The target is structural protein P5 from Enterobacterales, or a portion of it: MIKISRGIRNNNPGNIEYNEANYWKGQLPHDKSIEKRFCRFESSEYGIRALFALLRTYQRRYSLQTVSQLISRWAPSNENQTSDYINDVAKALNVSPNTFINLENKSILIKLAKSIIKHENGTQPYDDETFERAWNLL

The starting binder is a nanobody of 118 residues: QVQLQESGGGLVQAGGSLRLSCTTSGFTFSILAMSWFRQAPGEEREFVGRIVTRNGITRYADSVKGRFTISRDNAKNTFYLQMNSLKTEDTAVYYCAAHTENGVDPYWGQGTQVTVSS

This is the structural model for those sequences.
């Protein structure tokens, strides 16, 4: 393997930014000599768990209920790239961007997470057992 | 409804001590960790320290290490920040922040003022 993405290397496939105001289960101590911007997790299961928990928090606390709403909160920086991202994710879930989705549903949450991981890293390298372990850590 | 309430702030002379309390109520989720932050006027909020509830492991900012101690009283749903050897640069509003299983956007208290006079 010649090259792996930053998110896969950090066990943080959602590329969750380090924020000293936050604490994630399984988060490694921040070390600027290793990674200045993003969280690092002790294993991929914890990094995927963090992505699950973040997405569910967006829905539970901020009432974000659609792919369009969730991805816009997730990736707000460029409207054209965000529109393409929204459409790719919605296609992967076989819903319209504005269909309400329920992230309490395990299958929906895992599909959403897989699509985000692929977009963020260029590939989705984790097997189904890894997603199962991440779900059980919730 | 989830609530965090800080108390114990006030005016203290340099070299003195204060103990801040953070009382929690209404949490239906486990609190994974409790942090203390502080903010002086016109400055960004600064991390002070954190206690992980499951195992009691603490972490402190370099600026307070050795002077401040975080503890928990499970029976009272209360977390403490013991501040010793206070300096004028410790003057700030102090906040507790509860980290839950969701991992993002901790629940914040309202803050308590600490003023350290020379």
């Amino acid at each position: 393997m010649i090259k792996i993405s930053r998110g896969i290397r950090n066990n943080n496939p959602g590329n969750i930014e380090y924020n000293e105001a936050n604490y994630w289960k399984g988060q490694l101590p921040h070390d600027k000599s290793i990674e200045k911007r993003f969280c690092r997790f002790e294993s991929s299961e914890y990094g995927i768990r963090a992505l699950f928990a973040l997405l569910r928090t967006y829905q539970r606390r901020y009432s974000l209920q659609t792919v369009s709403q969730l991805i816009s909160r997730w990736a707000p920086s460029n409207e054209n790239q965000t529109s393409d991202y929204i459409n790719d994710v919605a296609k992967a879930l076989n819903v319209s961007p504005n269909t309400f989705i329920n992230l309490e549903n395990k299958s929906i949450l895992i599909k959403l997470a897989k699509s985000i991981i692929k977009h963020e890293n260029g590939t989705q390298p984790y097997d189904d057992e890894t997603f199962e372990r991440a779900w059980n850590l919730l | 409804q989830v609530q965090l309430q800080e108390s114990g702030g006030g005016l203290v002379q340099a070299g003195g001590s204060l103990r801040l309390s953070c009382t929690t109520s209404g949490f239906t989720f486990s609190i994974l960790a409790m942090s203390w932050f502080r903010q002086a006027p016109g400055e960004e909020r600064e991390f002070v320290g954190r206690i992980v509830t499951r195992n009691g492991i603490t972490r402190y900012a370099d600026s307070v290490k050795g002077r401040f101690t975080i503890s928990r009283d499970n029976a009272k749903n209360t977390f403490y920040l013991q501040m010793n050897s206070l300096k004028t640069e410790d003057t700030a509003v102090y906040y507790c922040a509860a980290h839950t299983e969701n991992g993002v956007d901790p629940y914040w208290g309202q803050g308590t003022q600490v003023t350290v006079s020379s």

The site combines a target loop, running from Glu20 to Lys25, with a helical surface that includes Arg49, Leu54, Thr57, Arg61 and Tyr62. The nanobody meets the loop with CDR1, CDR2 and part of its framework, while CDR3 spans both regions. Residues are numbered sequentially along each chain, not by an antibody scheme. All structures and binding effects here are computed, and only experiments could confirm them.

The first trial makes the swap R50K in CDR2, where Arg50 hydrogen-bonds to the backbone of target Glu20 and rests against target Tyr23. Introducing it lowers the predicted affinity relative to the parent sequence, meaning the best design so far. No reliable binding pose emerges. Lysine keeps the charge, so arginine's flat, hydrogen-bonding guanidinium group may be what matters.

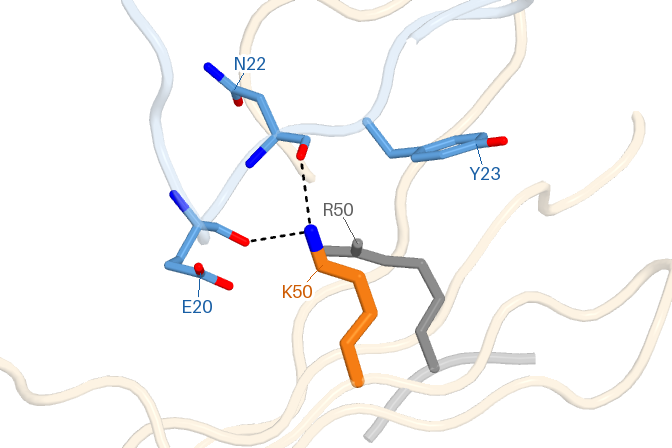
R50K is shown with the old side chain in gray, the new one in orange, and target Glu20, Asn22 and Tyr23 in blue. These views use one predicted model apiece and draw its polar contacts as dashes; the text follows the consensus of the predictions, so the two can differ.

The next trial combines R50W, E101Y, G103L and Y107W. Besides Arg50, it replaces Glu101, whose backbone bonds to target Arg49, Gly103, which grazes the target loop, and Tyr107, which lies against target Arg61. This variant is predicted to bind less tightly than the parent sequence. It cannot be placed with confidence, and although added bulk is a plausible cause, no single swap can be blamed.

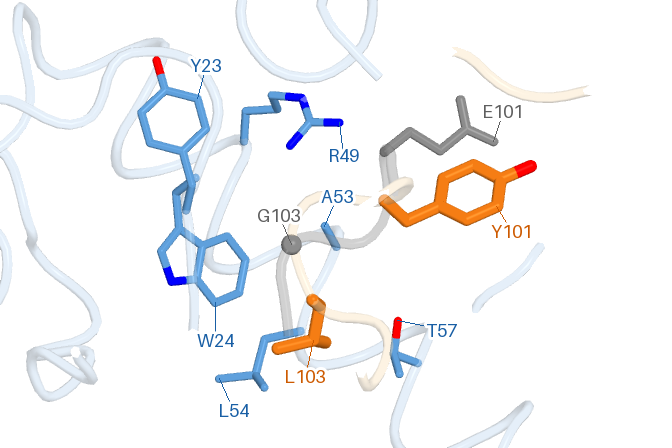
E101Y and G103L are shown near target Tyr23, Trp24, Arg49 and Thr57.

N102E changes a CDR3 asparagine that only brushes target Trp24 and the helical surface. The resulting binder is expected to bind more avidly, and it becomes the parent sequence. Glu102 forms a salt bridge with target Arg49, bonds to the backbone of target Lys25 and contacts target Tyr23 and Trp24. Its neighbor Glu101 now pairs with target Arg60 and Arg61, suggesting that an acidic CDR3 suits this basic patch.

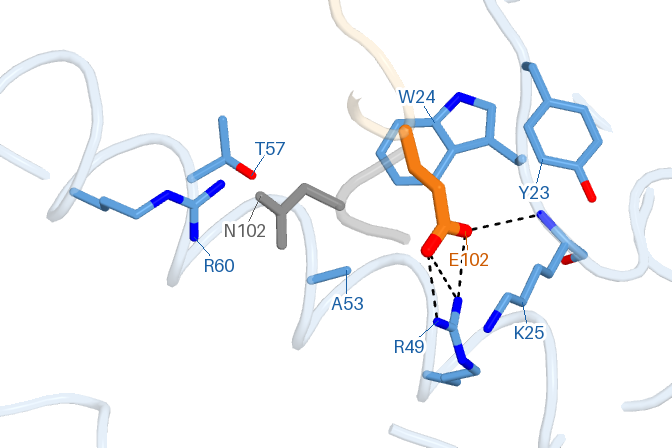
N102E is shown among target Tyr23, Trp24, Lys25 and Arg49.

H99Y and E101R come together. His99 sits against target Asn22 and Tyr23, while Glu101 holds the salt bridges just described. Introducing the pair sharply lowers the predicted affinity and leaves no dependable pose. Arginine may be repelled by the basic patch, and tyrosine may crowd the target loop, but the trial does not separate these effects.

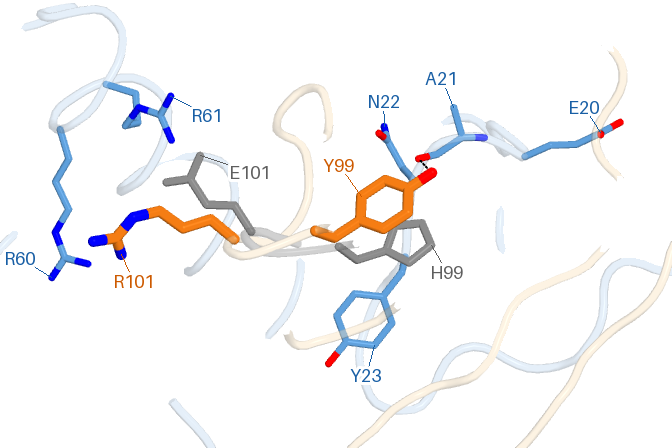
H99Y and E101R are shown with target Asn22, Tyr23, Arg60 and Arg61.

R59K alters a CDR2 arginine that leans on target Pro29. The variant is predicted to bind less tightly than the parent sequence. Lys59 bonds to the backbone of target Gln27, but binder Arg50 loses its bond to target Glu20, which appears to be a poor exchange.

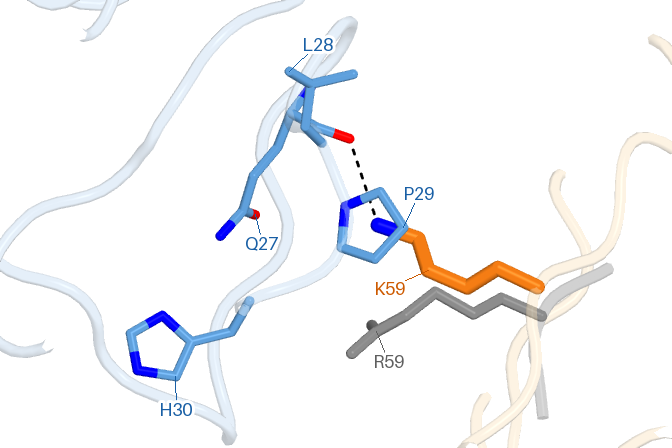
R59K is shown beside target Gln27 and Pro29.

M34I changes a CDR1 residue with no lasting target contact. By the computed estimate, this binder should bind about as avidly as the parent sequence, which stays unchanged. Isoleucine makes no lasting contact either.

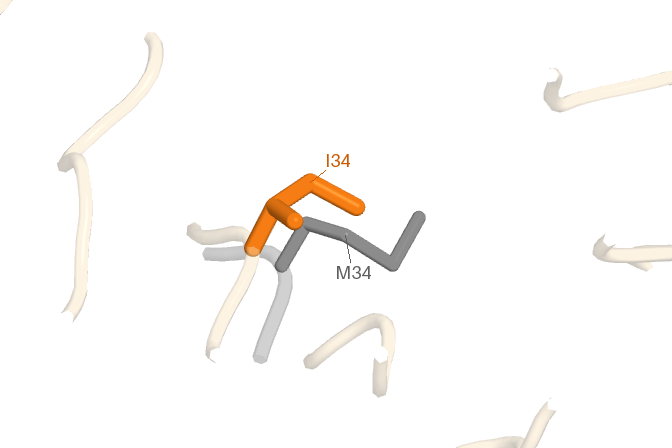
M34I is shown with no target residue close enough to draw.

The next trial joins F29S, T53L, R54W and V104M. Binder Phe29 and Thr53 make no persistent contact, Arg54 lies near the like charge of target Lys25, and Val104 touches target Arg61. Introducing these swaps raises the predicted affinity, and all four are carried forward. Trp54 now lies against target Lys25, Met104 reaches target Thr57, and framework Trp108 meets target Ala21. Reduced repulsion and better packing could both contribute, though neither is isolated.

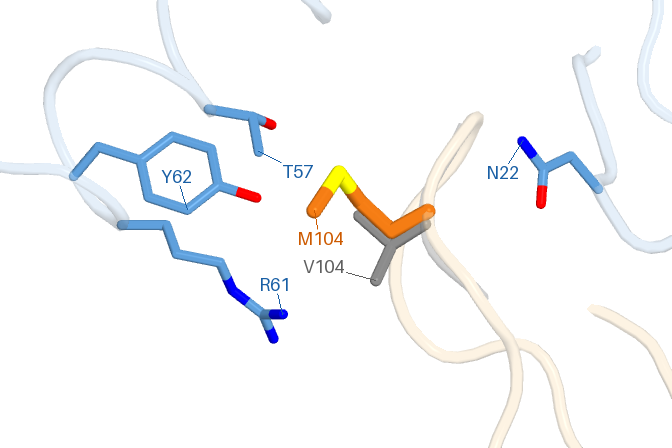
V104M is shown with target Asn22, Thr57, Arg61 and Tyr62.

G103S adds a side chain to Gly103, whose backbone now hydrogen-bonds to target Asn22 and to the backbone of target Tyr23. The variant is predicted to bind far less tightly. The nanobody shifts, and Ser103 has no stable hold on the target. Glycine's small size or backbone freedom probably permits the close approach that those bonds need.

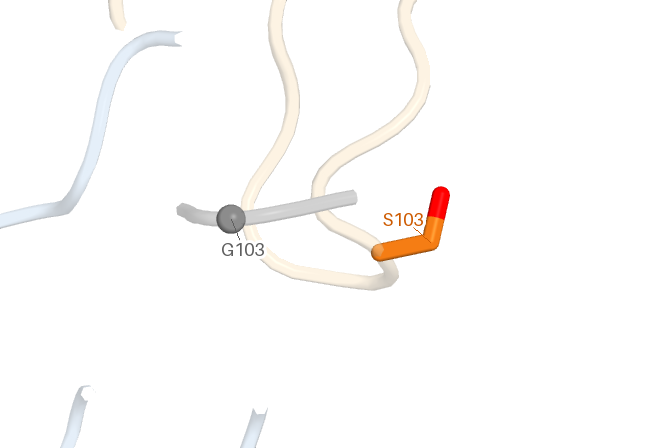
G103S is shown with the old binder laid onto the new pose and no target residue close enough to draw.

P106G replaces a CDR3 proline that rests on target Ala21. This binder is expected to bind far less avidly than the parent sequence, and its placement is uncertain. Losing the ring likely removes both a small nonpolar contact and a restraint on the shape of CDR3.

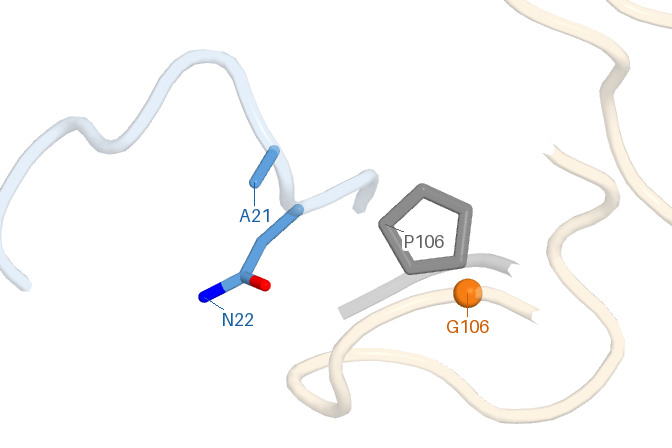
P106G is shown beside target Ala21 and Asn22.

R50K, W54F, R59L and P106A are tried together. The old residues touch target Glu20 and Tyr23 (Arg50), target Lys25 (Trp54), target Pro29 (Arg59) and target Ala21 (Pro106). Introducing the set greatly lowers the predicted affinity, with no trustworthy pose to inspect. R50K is unfavorable alone and may explain part of the loss.

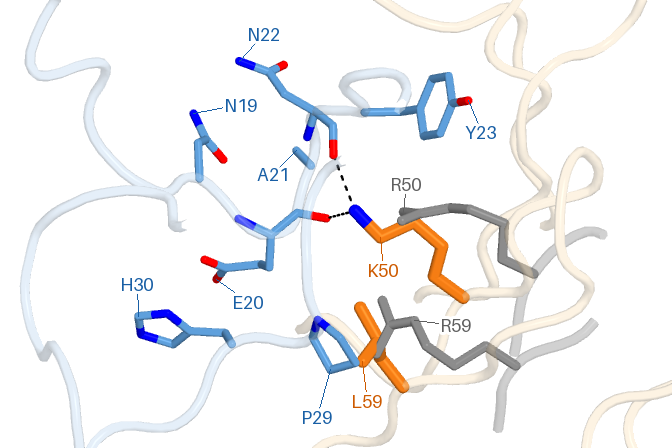
R50K and R59L are shown with target Glu20, Tyr23 and Pro29.

Another trial makes M34L, L53T, W54R and D105G. Met34 and Leu53 lack steady contacts, Trp54 lies on target Lys25, and Asp105 skims target Asn19 and Asn22. The variant is predicted to bind less tightly than the parent sequence. Arg54 again faces the like charge of target Lys25, Gly103 loses its backbone bonds, and Trp108 leaves target Ala21. Repulsion or a looser CDR3 could be responsible.

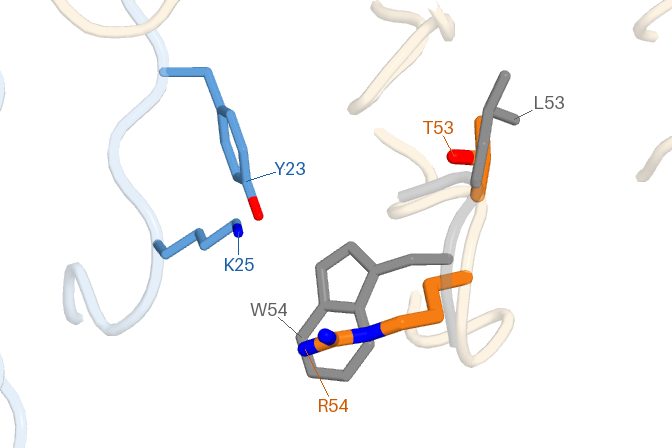
W54R and L53T are shown with target Tyr23 and Lys25.

R50Y and G103A alter two residues that bond to the target's backbone, at Glu20 and Tyr23 respectively. The binder carrying both is expected to bind far less avidly. No convincing pose is found, but the result agrees with the single swaps at these positions.

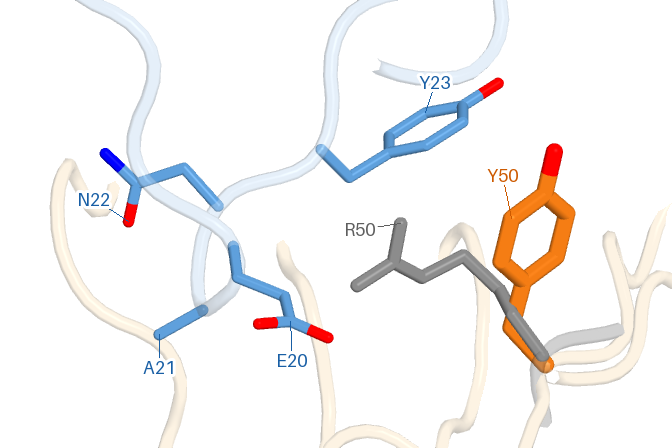
R50Y is shown near target Glu20 and Tyr23, with the variant laid onto the earlier design's pose.

M34I is now paired with W54R, changing the noncontacting methionine and the tryptophan on target Lys25. Introducing them raises the predicted affinity, and both enter the parent sequence. The pose shifts, leaving Arg54 just within reach of target Glu42. Binder Leu32 meets target Lys25, and binder Arg50 and Arg59 form salt bridges with target Glu20. Arg54 thus has an acidic neighbor where it earlier had a basic one, so its value seems to depend on context. The contacts do not explain why the pose moves.

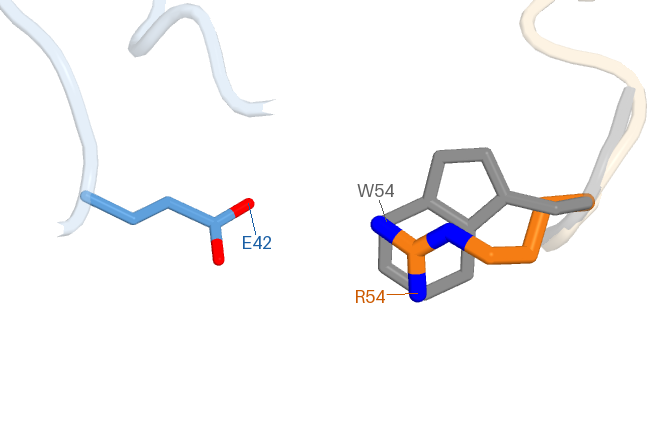
W54R is shown near target Glu42, with the old binder laid onto the new pose.

I57E puts a charge at a CDR2 position that has no steady hold on the target. The variant is predicted to bind about as tightly as the parent sequence and is not kept. Glu57 finds no partner, and binder Glu101 loses a salt bridge to target Arg49 at no evident cost.

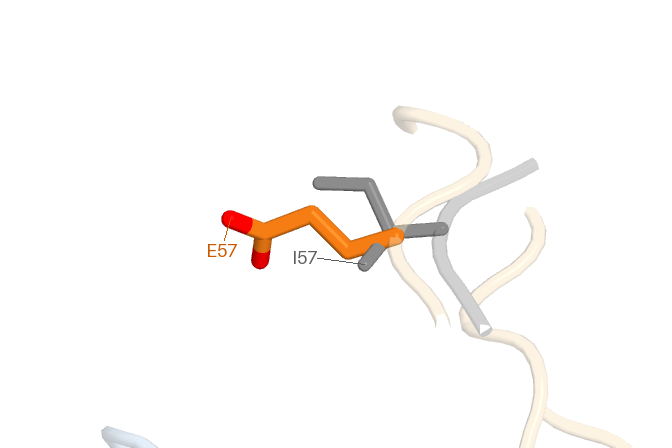
I57E is shown with no target residue close enough to draw.

G103I places a branched side chain where glycine still bonds, backbone to backbone, with target Tyr23. This binder is expected to bind far less avidly. Ile103 loses that bond and merely grazes target Thr57 and Arg61, while binder Arg50, Glu101 and Glu102 all lose salt bridges. As with serine, a side chain here seems to disturb the wider interface.

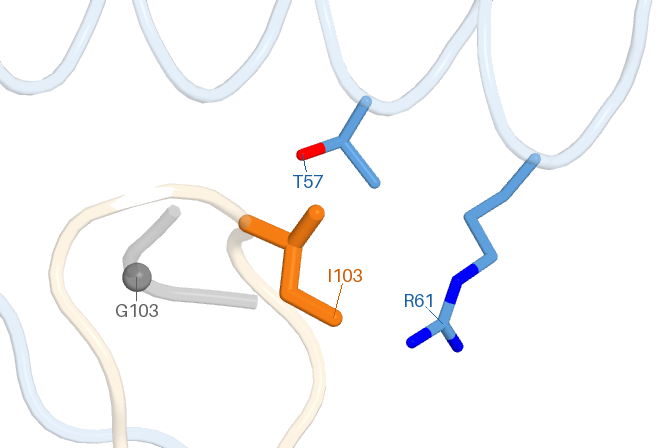
G103I is shown near target Thr57 and Arg61, with the old binder laid onto the new pose.

R59Y replaces an arginine that now forms a salt bridge with target Glu20. Introducing it raises the predicted affinity, and the swap is kept. Tyr59 settles against target Pro29, although binder Arg50 also loses its salt bridge and the backbone of binder Asp105 loses its bonds to target Asn22 and Arg61. Aromatic rings pack well against proline, which may explain why tyrosine helps where lysine does not.

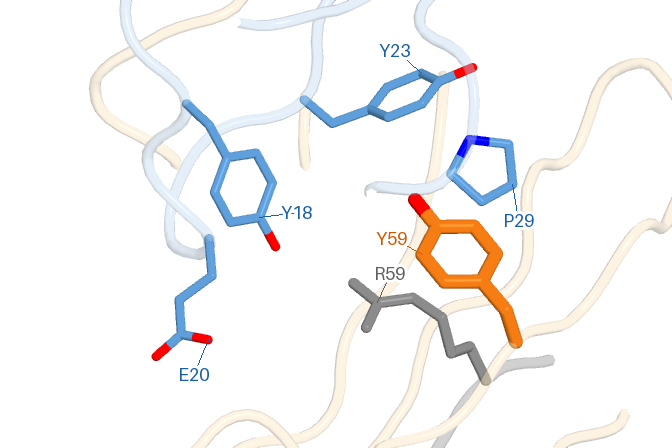
R59Y is shown with target Tyr18, Glu20, Tyr23 and Pro29.

The best design overall carries F29S, M34I, T53L, R59Y, N102E and V104M, with position 54 back to arginine. It has a confidently modelled interface and is predicted to bind far better than the starting nanobody. Its sequence is: QVQLQESGGGLVQAGGSLRLSCTTSGFTSSILAISWFRQAPGEEREFVGRIVLRNGITYYADSVKGRFTISRDNAKNTFYLQMNSLKTEDTAVYYCAAHTEEGMDPYWGQGTQVTVSS

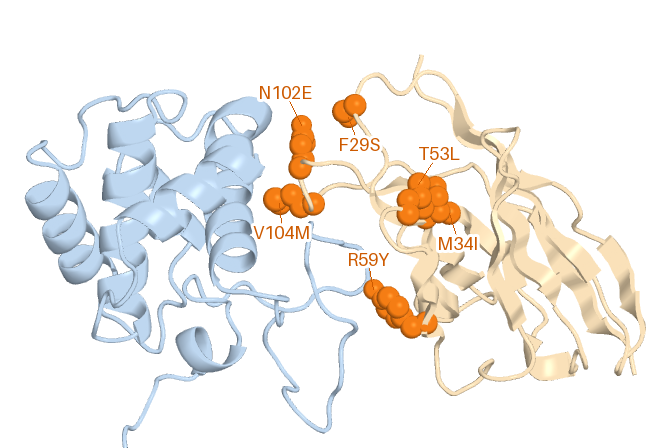
The whole final complex is shown with the target in pale blue, the binder in pale orange, and side chains that differ from the start as orange spheres.

The predictions favor a binder that grips the backbone of the target loop and surrounds its Tyr23. In this nanobody, Arg50 and Gly103 supply the hydrogen bonds, while Leu32, Ala33, Val52 and His99 pack around the tyrosine. Framework Phe37 and Phe47 cover the start of the loop. Acidic side chains at binder positions 101, 102 and 105 complement target Lys25, Arg49 and Arg61, and the flexible, nonpolar Met104 fits against target Trp24, Thr57 and Tyr58.

The predictions also favor tyrosine at binder position 59, facing target Pro29, and proline at 106. Arg54 appears suitable when it can pair with target Glu42, as it does in the final model. The changes they argue against are any side chain at binder position 103, replacing Arg50 even with lysine, loosening Pro106 to glycine and, more tentatively, pointing positive charge at the target's basic patch.